The target was a DUF4357 domain-containing protein from Bacillota, of which the sequence used here may represent a single domain. Its binding site combined helices, strands and loops, and offered a mixture of small polar, aromatic and charged side chains.

Target sequence: MTVNAKCKRSSEGYIVLHGSVINSKTNEKTCSGVAKKARDRAKVDENNVLLEDVLFSSPSAASMFVTGASSNGYTAWKTADGKTLKDVETSEANEL

The binder was a nanobody of 112 residues, numbered sequentially along the chain rather than by an antibody scheme.

Starting sequence: EVQLVESGGGLVQAGGSLRLSCVASGIDIEYQYMAWYRQPPGNERDWVATILYLRKKYADSVKGRFTVSRDNAKNTLYLQMNSLEPEDTATYYCWDDDFEIWGQGTLVTVSS

Modelled complex:
């Protein structure tokens, strides 16, 4: 399934921005932990548009929050020019 | 079902080394937010180390002596413990923060 969502990386973690569309269905077999708890408490409008930013400690939790299913956040989140988060963080590790 | 199983604990003399293993099943740990915790006898569980992809963090009390690492092919998280002290005596737990899952723990005893 396809959703329109934006995530910001910060010093405190990974923030799913308000205005992101959250998939209304939770896959109870594959969505659990911090993402499922966040989905249960999320404030969304009638079109499932997120009303407040939500912070996660990992990009996979952020991705699972949006999709409602198990998700690899390092490949699901991409920059505007199409680089995956995996590519970005691997490049940063090599520069250090 | 996601499961974490720790091993490698035991009795070791002060100054010695041990490597703990945490074998995961039901998930691919490469991209998981995972940690090691320890619970000294009669005390609360304390954070030891965290790994998220390529980023590692350590508690001040173990920095320079302990190293967290991952073998993706074996789906295993490791904790290499060097220069062990009696104060490192504890049950060590593997934790997956995304799924909020604990392992059963493995006991490390460091004798003086």
């Amino acid at each position: 399934m396809t959703v329109n969502a934006k995530c910001k990386r910060s010093s405190e973690g990974y923030i799913v921005l308000h205005g992101s569309v959250i998939n209304s269905k939770t896959n109870e077999k594959t969505c659990s932990g911090v993402a499922k708890k966040a989905r249960d408490r999320a404030k969304v409008d009638e079109n499932n548009v997120l009303l407040e930013d939500v912070l996660f400690s990992s990009p996979s939790a952020a991705s699972m929050f949006v999709t409602g299913a198990s998700s690899n956040g390092y490949t699901a989140w991409k920059t505007a020019d199409g680089k995956t988060l995996k590519d970005v963080e691997t490049s940063e590790a090599n520069e250090l | 079902e996601v499961q974490l199983v720790e091993s490698g604990g035991g009795l070791v003399q002060a100054g010695g080394s041990l490597r703990l293993s945490c074998v995961a099943s039901g998930i691919d740990i490469e991209y998981q937010y995972m940690a090691w915790y320890r619970q000294p006898p009669g005390n609360e569980r304390d954070w030891v180390a965290t790994i998220l992809y390529l980023r590692k963090k350590y508690a001040d009390s173990v920095k320079g002596r302990f190293t967290v690492s991952r073998d993706n092919a074996k789906n295993t998280l490791y904790l290499q413990m060097n220069s062990l002290e009696p104060e490192d005596t504890a049950t060590y737990y593997c934790w997956d923060d995304d799924f909020e899952i604990w392992g059963q723990g493995t006991l490390v005893t460091v004798s003086s």

All structures and binding outcomes described here are computed predictions, with no experimental measurements behind them.

In the starting model, binder Y31 in CDR1 lay against target N72, Y74 and K86, while binder Y33 rested on target S57 and S58. The binder's CDR2 stretched from target P59 and Y74 to the helix bearing E89, T90 and A93. CDR3 met target residues around V34 and K37, and binder D98 hydrogen-bonded to target S58 and, backbone to backbone, to target V34. Each round mutated the parent, meaning the best design so far, and was judged against it.

In round 1, L52F and Y53P were introduced into CDR2, and predicted binding declined sharply. Binder L52 had nestled against target S58, P59 and Y74, while binder Y53 lay on target Y74 and E89 and hydrogen-bonded to T90. The variant could not be placed reliably on the target. Phenylalanine may have crowded the leucine's space, or proline may have distorted the loop while removing an aromatic contact.

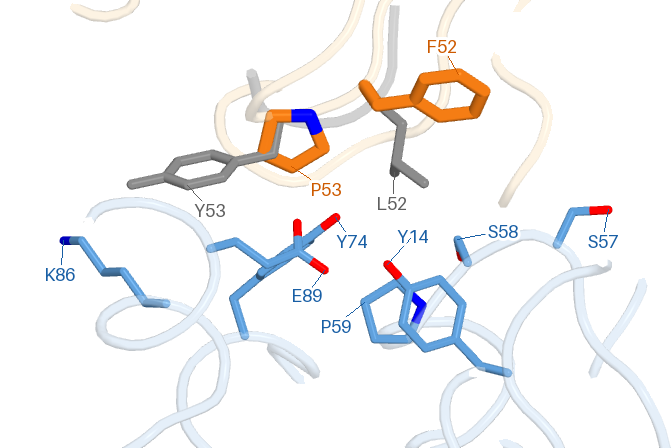
L52F and Y53P, overlaid on the parent's pose near target P59, Y74 and E89, with old side chains in gray, new ones in orange and target residues in blue. Dashes in these pictures mark polar contacts in a single prediction; some don't hold up in repeat predictions, and the text doesn't count them.

Round 2 paired Y53H in CDR2 with F99W in CDR3, and predicted affinity decreased. Histidine offered a smaller, more polar ring to target Y74, while tryptophan added bulk where binder F99 had touched target S32 and M64. With no dependable model of the complex, neither change could be singled out.

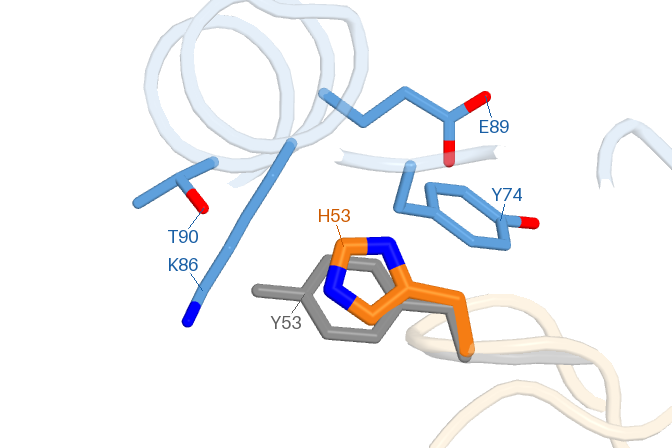
Y53H beside target Y74, K86, E89 and T90.

Q32E and Y33T in CDR1, tested in round 3, produced looser predicted binding. Binder Q32 had made no lasting contact, but Y33 had covered target S57 and S58. The variant's position was uncertain. Threonine may have been too short to replace the ring, although the added negative charge could also have mattered.

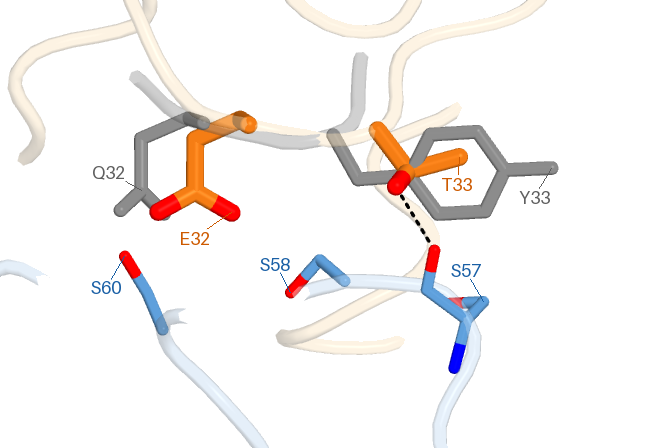
Q32E and Y33T near target S57, S58 and S60.

In round 4, Y53G and F99N yielded a binder expected to grip the target less firmly. No convincing pose emerged. The mutations stripped away the rings that had met target Y74 and M64, so lost packing was a plausible cause, and the starting design remained the parent.

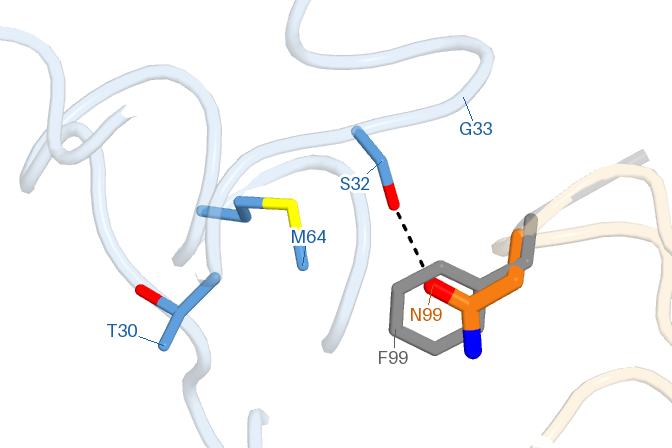
F99N near target S32, G33 and M64.

Round 5 placed D97Y and F99M in CDR3, and the pair strongly favored predicted binding. Binder D97 had only grazed target V34 and S57. The new tyrosine packed against target V34, S57 and S58 and hydrogen-bonded to the S57 backbone, a natural fit for a side chain that combines a broad ring with a polar tip. Binder M99, by contrast, merely brushed target S32 and G33.

Elsewhere, binder Y31 stopped packing on target K86, binder Y33 drew away from target S58, and binder Y53 lost its hydrogen bond to target T90. The contacts pointed to Y97 as the likelier source of the gain, though it was not tested alone. Both mutations were carried forward.

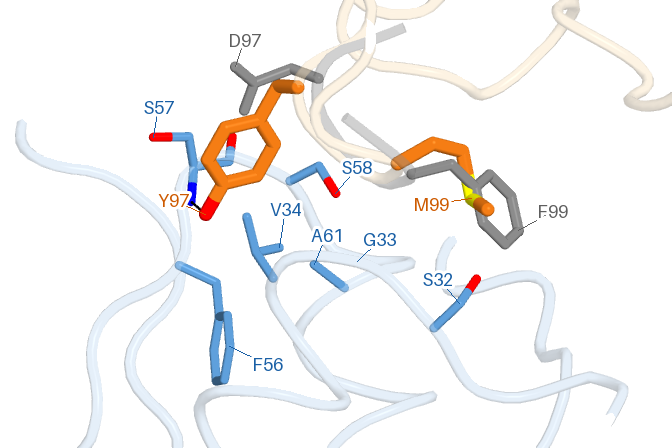
D97Y and F99M among target S32, G33, V34, S57 and S58.

L52S and Y53F in CDR2, applied with E100N in CDR3 in round 6, gave a much looser binder in the prediction. Binder S52 hydrogen-bonded to target Y74 but gave up the leucine's packing on S58, P59 and Y74. Binder N100 only skimmed target V34, whereas E100 had packed there and formed a salt bridge with target K37. Binder F53 kept the tyrosine's contacts with target Y74 and K86 and also reached E89, making the other substitutions the stronger suspects.

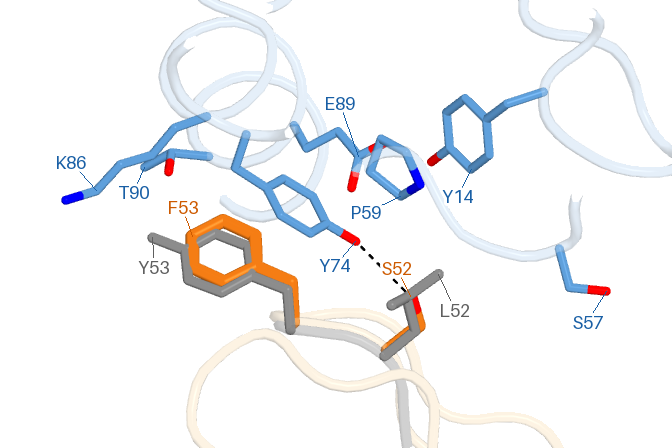
L52S and Y53F near target P59, Y74, K86 and E89.

When M34L in CDR1 and E100D in CDR3 were introduced in round 7, predicted binding improved. Binder position 34 had no steady contact with the target before or after. Binder D100 preserved the salt bridge to target K37 but shed the glutamate's packing on V34 and K37. A shorter acid may hold that charge pair with less flexibility, or leucine may have helped indirectly, but the contacts did not explain the gain. This variant became the parent.

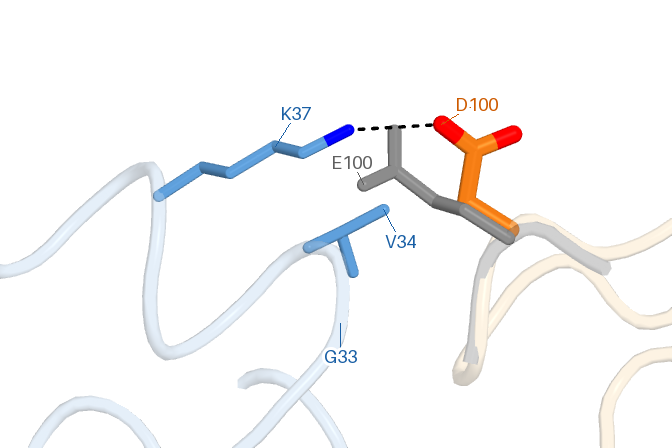
E100D beside target G33, V34 and K37.

Round 8 combined Y33F and Y53W, and predicted affinity roughly matched the parent's. Binder F33 still rested on target S57, and binder W53 still lay on target Y74 and K86. Both positions apparently accepted another aromatic ring without the tyrosine hydroxyl. The parent was retained.

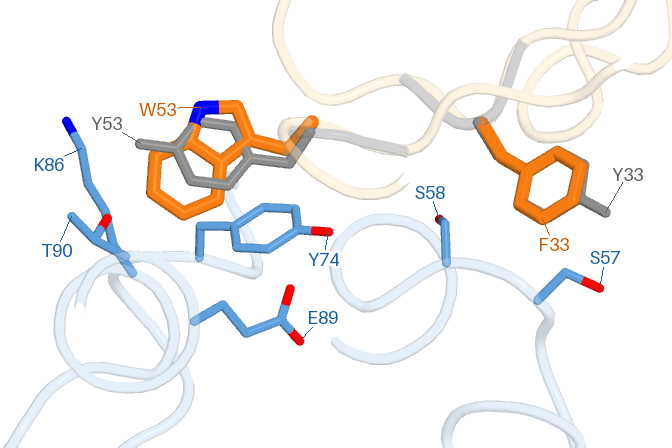
Y33F and Y53W near target S57, Y74 and K86.

Y31R, R55P and M99L, spread across the three CDRs in round 9, produced far looser predicted binding. Binder Y31 had packed on target N72 and Y74 and hydrogen-bonded to K86, and binder R55 had formed a salt bridge with target E89. The variant found no well-defined pose. Arginine at binder position 31 might have repelled target K86, while proline removed the salt bridge and constrained CDR2. Binder M99 had little contact to lose.

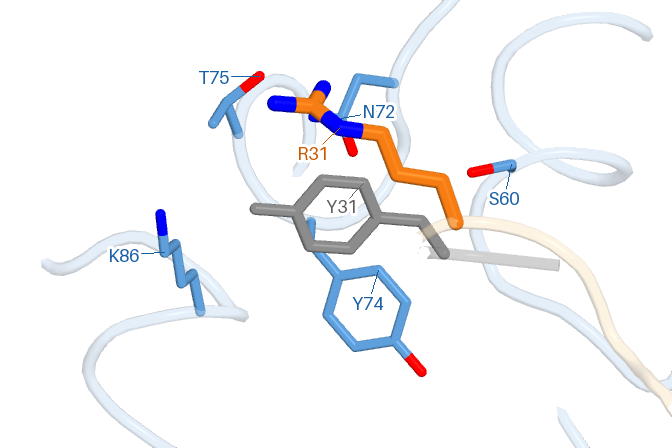
Y31R, overlaid on the parent's pose near target N72, Y74 and K86.

In round 10, Y31F and Y97D yielded a binder expected to hold the target much less firmly. Binder F31 stayed against target N72 and Y74 but lacked the hydroxyl to bond with K86. Binder D97 hydrogen-bonded to target S57, yet lost the tyrosine's packing, which in this parent covered target V34, F56, S57 and S58. A polar contact alone seemed a poor substitute for the ring, although the loss at binder position 31 may have contributed.

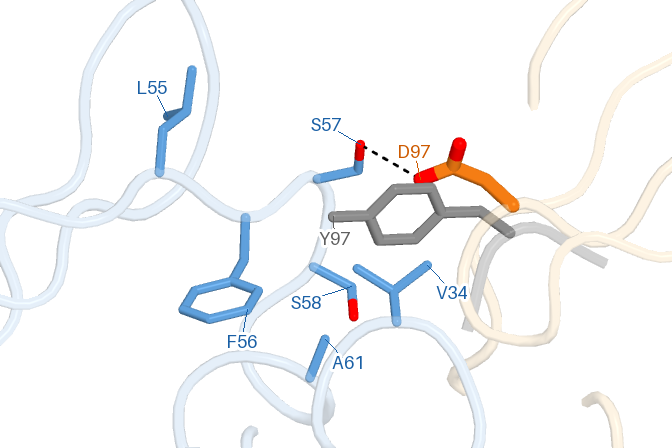
Y97D beside target V34, F56, S57 and S58.

M99H and D100F within CDR3, tried in round 11, strongly disfavored predicted binding. The complex could not be modelled with confidence. Phenylalanine could not replace the salt bridge from binder D100 to target K37, and histidine put a polar ring where methionine had lightly touched target S32 and G33. As in round 6, a large predicted decline accompanied removal of the acid, though again alongside other changes.

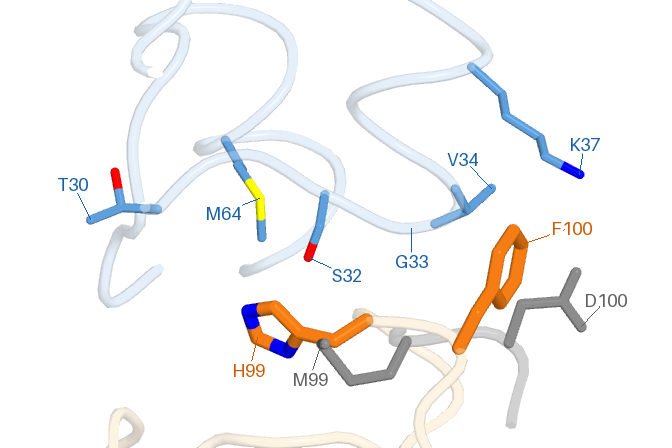
M99H and D100F near target S32, G33, V34 and K37.

Round 12 applied Y53F, L54R and Y97D, giving a far weaker predicted binder. No reliable placement was found. Beyond dropping the hydroxyl at binder position 53, the variant put a charge where binder L54 had packed on target T90 and A93, and again removed the ring lying across target V34 and S57. Either of those latter changes could plausibly have unsettled the interface.

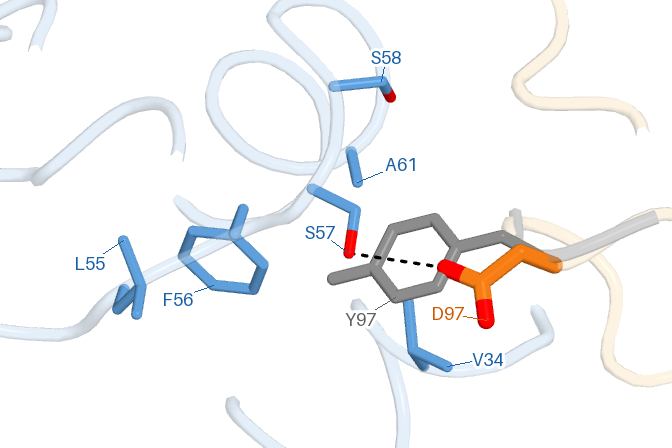
Y97D near target V34, F56, S57 and A61.

When Y33L and L54I were introduced in round 13, predicted binding held about steady. Binder L33 took over the contact with target S57, suggesting that a sizeable nonpolar group could serve there without being aromatic. Binder I54 only grazed target E89, T90 and A93, where leucine had packed on T90 and A93, so a snug fit there seemed dispensable. The parent stayed as it was.

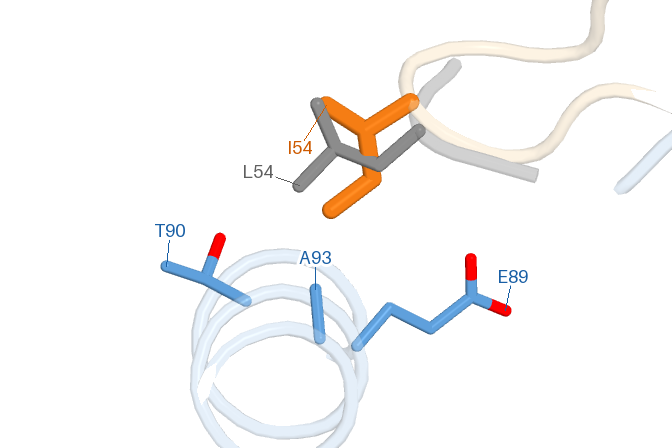
L54I beside target E89, T90 and A93.

Round 14 tested L54S and R55A in CDR2, and predicted affinity fell. Binder S54 left target T90 and A93 and just brushed E89, while A55 made no lasting contact. Removing the arginine ended its closeness to the like-charged target R9, but also its salt bridge with E89. Any relief from repulsion was apparently outweighed by the lost pairing, the lost packing or both.

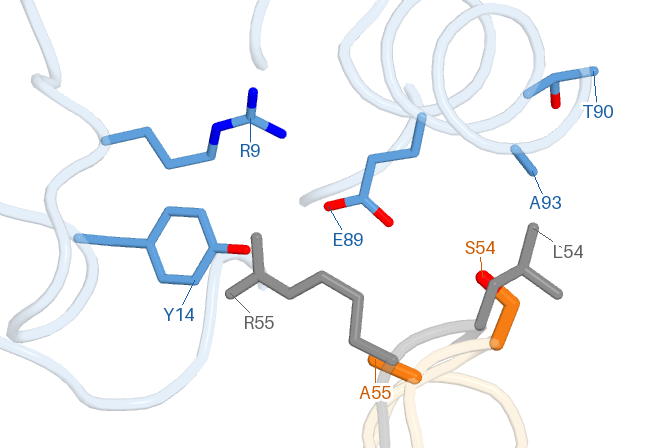
L54S and R55A near target R9, E89, T90 and A93.

Y31F and Y97F, combined in round 15, produced much looser predicted binding. The variant had no trustworthy pose, even though each mutation removed only a hydroxyl. In the parent, binder Y31 hydrogen-bonded to target K86 and binder Y97 to the backbone of target S57. At least one hydroxyl therefore appeared important, in contrast to those removed in round 8.

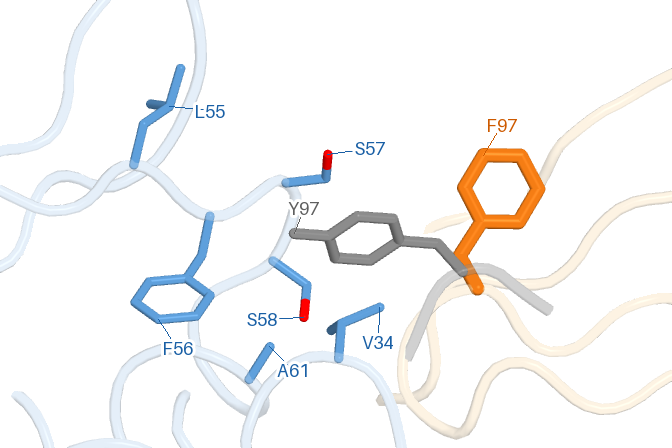
Y97F beside target V34, F56, S57 and S58.

In round 16, Y31A, Y33R and Y53E yielded a binder predicted to grip far less firmly. Its placement was unresolved. The mutations removed the rings that had met target N72, Y74, K86 and S57, and the new glutamate may have been repelled by target E89. So broad a change said little about any single position.

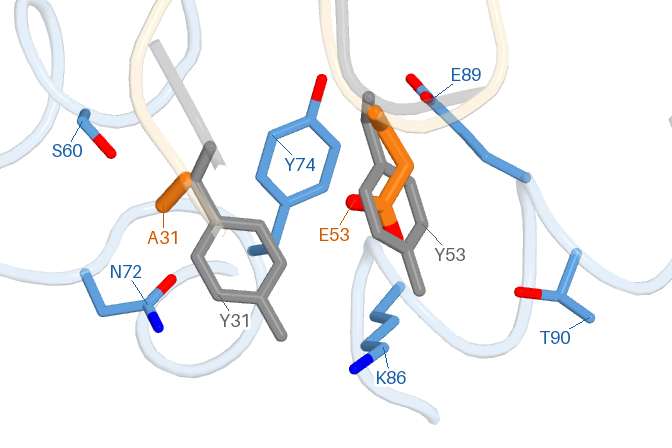
Y31A and Y53E near target N72, Y74, K86 and E89.

Round 17 brought together D28S and I29L in CDR1 with Y53F in CDR2, and the combination favored predicted binding. Binder positions 28 and 29 made no steady target contact in either form. Binder F53 kept the packing on target Y74 and K86 and added E89. Phenylalanine may have settled better against this helix, or the CDR1 changes may have shaped their own loop. Y53F had also appeared in rounds 6 and 12, whose declines thus probably came from its companions. All three mutations passed into the new parent.

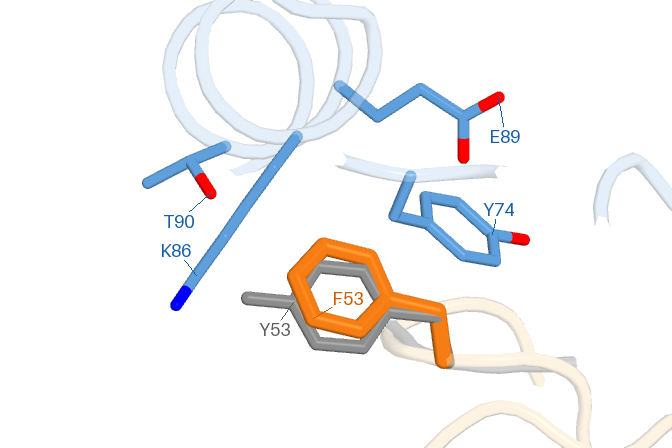
Y53F among target Y74, K86, E89 and T90.

Y31H and Y33T, applied to CDR1 in round 18, gave a much looser predicted binder. Binder H31 packed on and hydrogen-bonded to target N72 but no longer reached Y74 or K86. Binder T33 exchanged packing on target S57 for a hydrogen bond to its backbone. Binder L52, though unchanged, also lost contact with target S58 and P59. The new hydrogen bonds apparently could not make up for what the larger rings had provided.

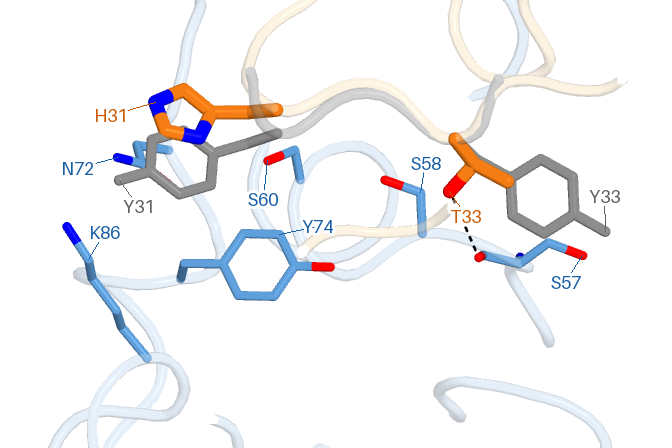
Y31H and Y33T near target S57, N72, Y74 and K86.

The best design overall was the round 17 variant, carrying D28S, I29L, M34L, Y53F, D97Y, F99M and E100D. It was predicted to bind far better than the starting nanobody, with a confidently modelled interface.

Final sequence: EVQLVESGGGLVQAGGSLRLSCVASGISLEYQYLAWYRQPPGNERDWVATILFLRKKYADSVKGRFTVSRDNAKNTLYLQMNSLEPEDTATYYCWDYDMDIWGQGTLVTVSS

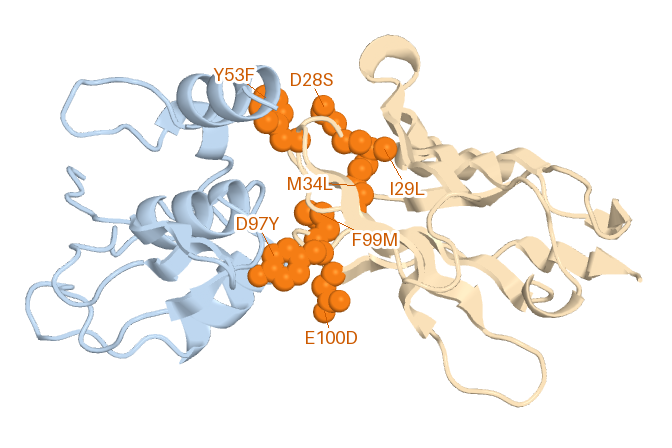
The final complex, with the target in pale blue, the binder in pale orange and side chains that differ from the start as orange spheres.

Because mutations always came in groups, the preferences at individual positions remained inferences. The predictions favored tyrosine at binder position 97, spanning target V34 and F56 through S58 and bonding to the S57 backbone, and tyrosine at binder position 31, lying on target N72 and Y74 and bonding to K86. Around target Y74, they also favored leucine at binder position 52 and a large aromatic at 53. Binder D98, never mutated, hydrogen-bonded to target V34, S58 and A61 in the final model.

The favored charges were an acid at binder position 100 facing target K37 and arginine at binder position 55 facing target E89. Binder position 33 accepted tyrosine, phenylalanine or leucine, and 54 accepted leucine or isoleucine. The predictions argued against prolines in CDR2, removing either salt bridge, replacing Y31 or Y97 even with phenylalanine, and trading broad packing for small polar side chains.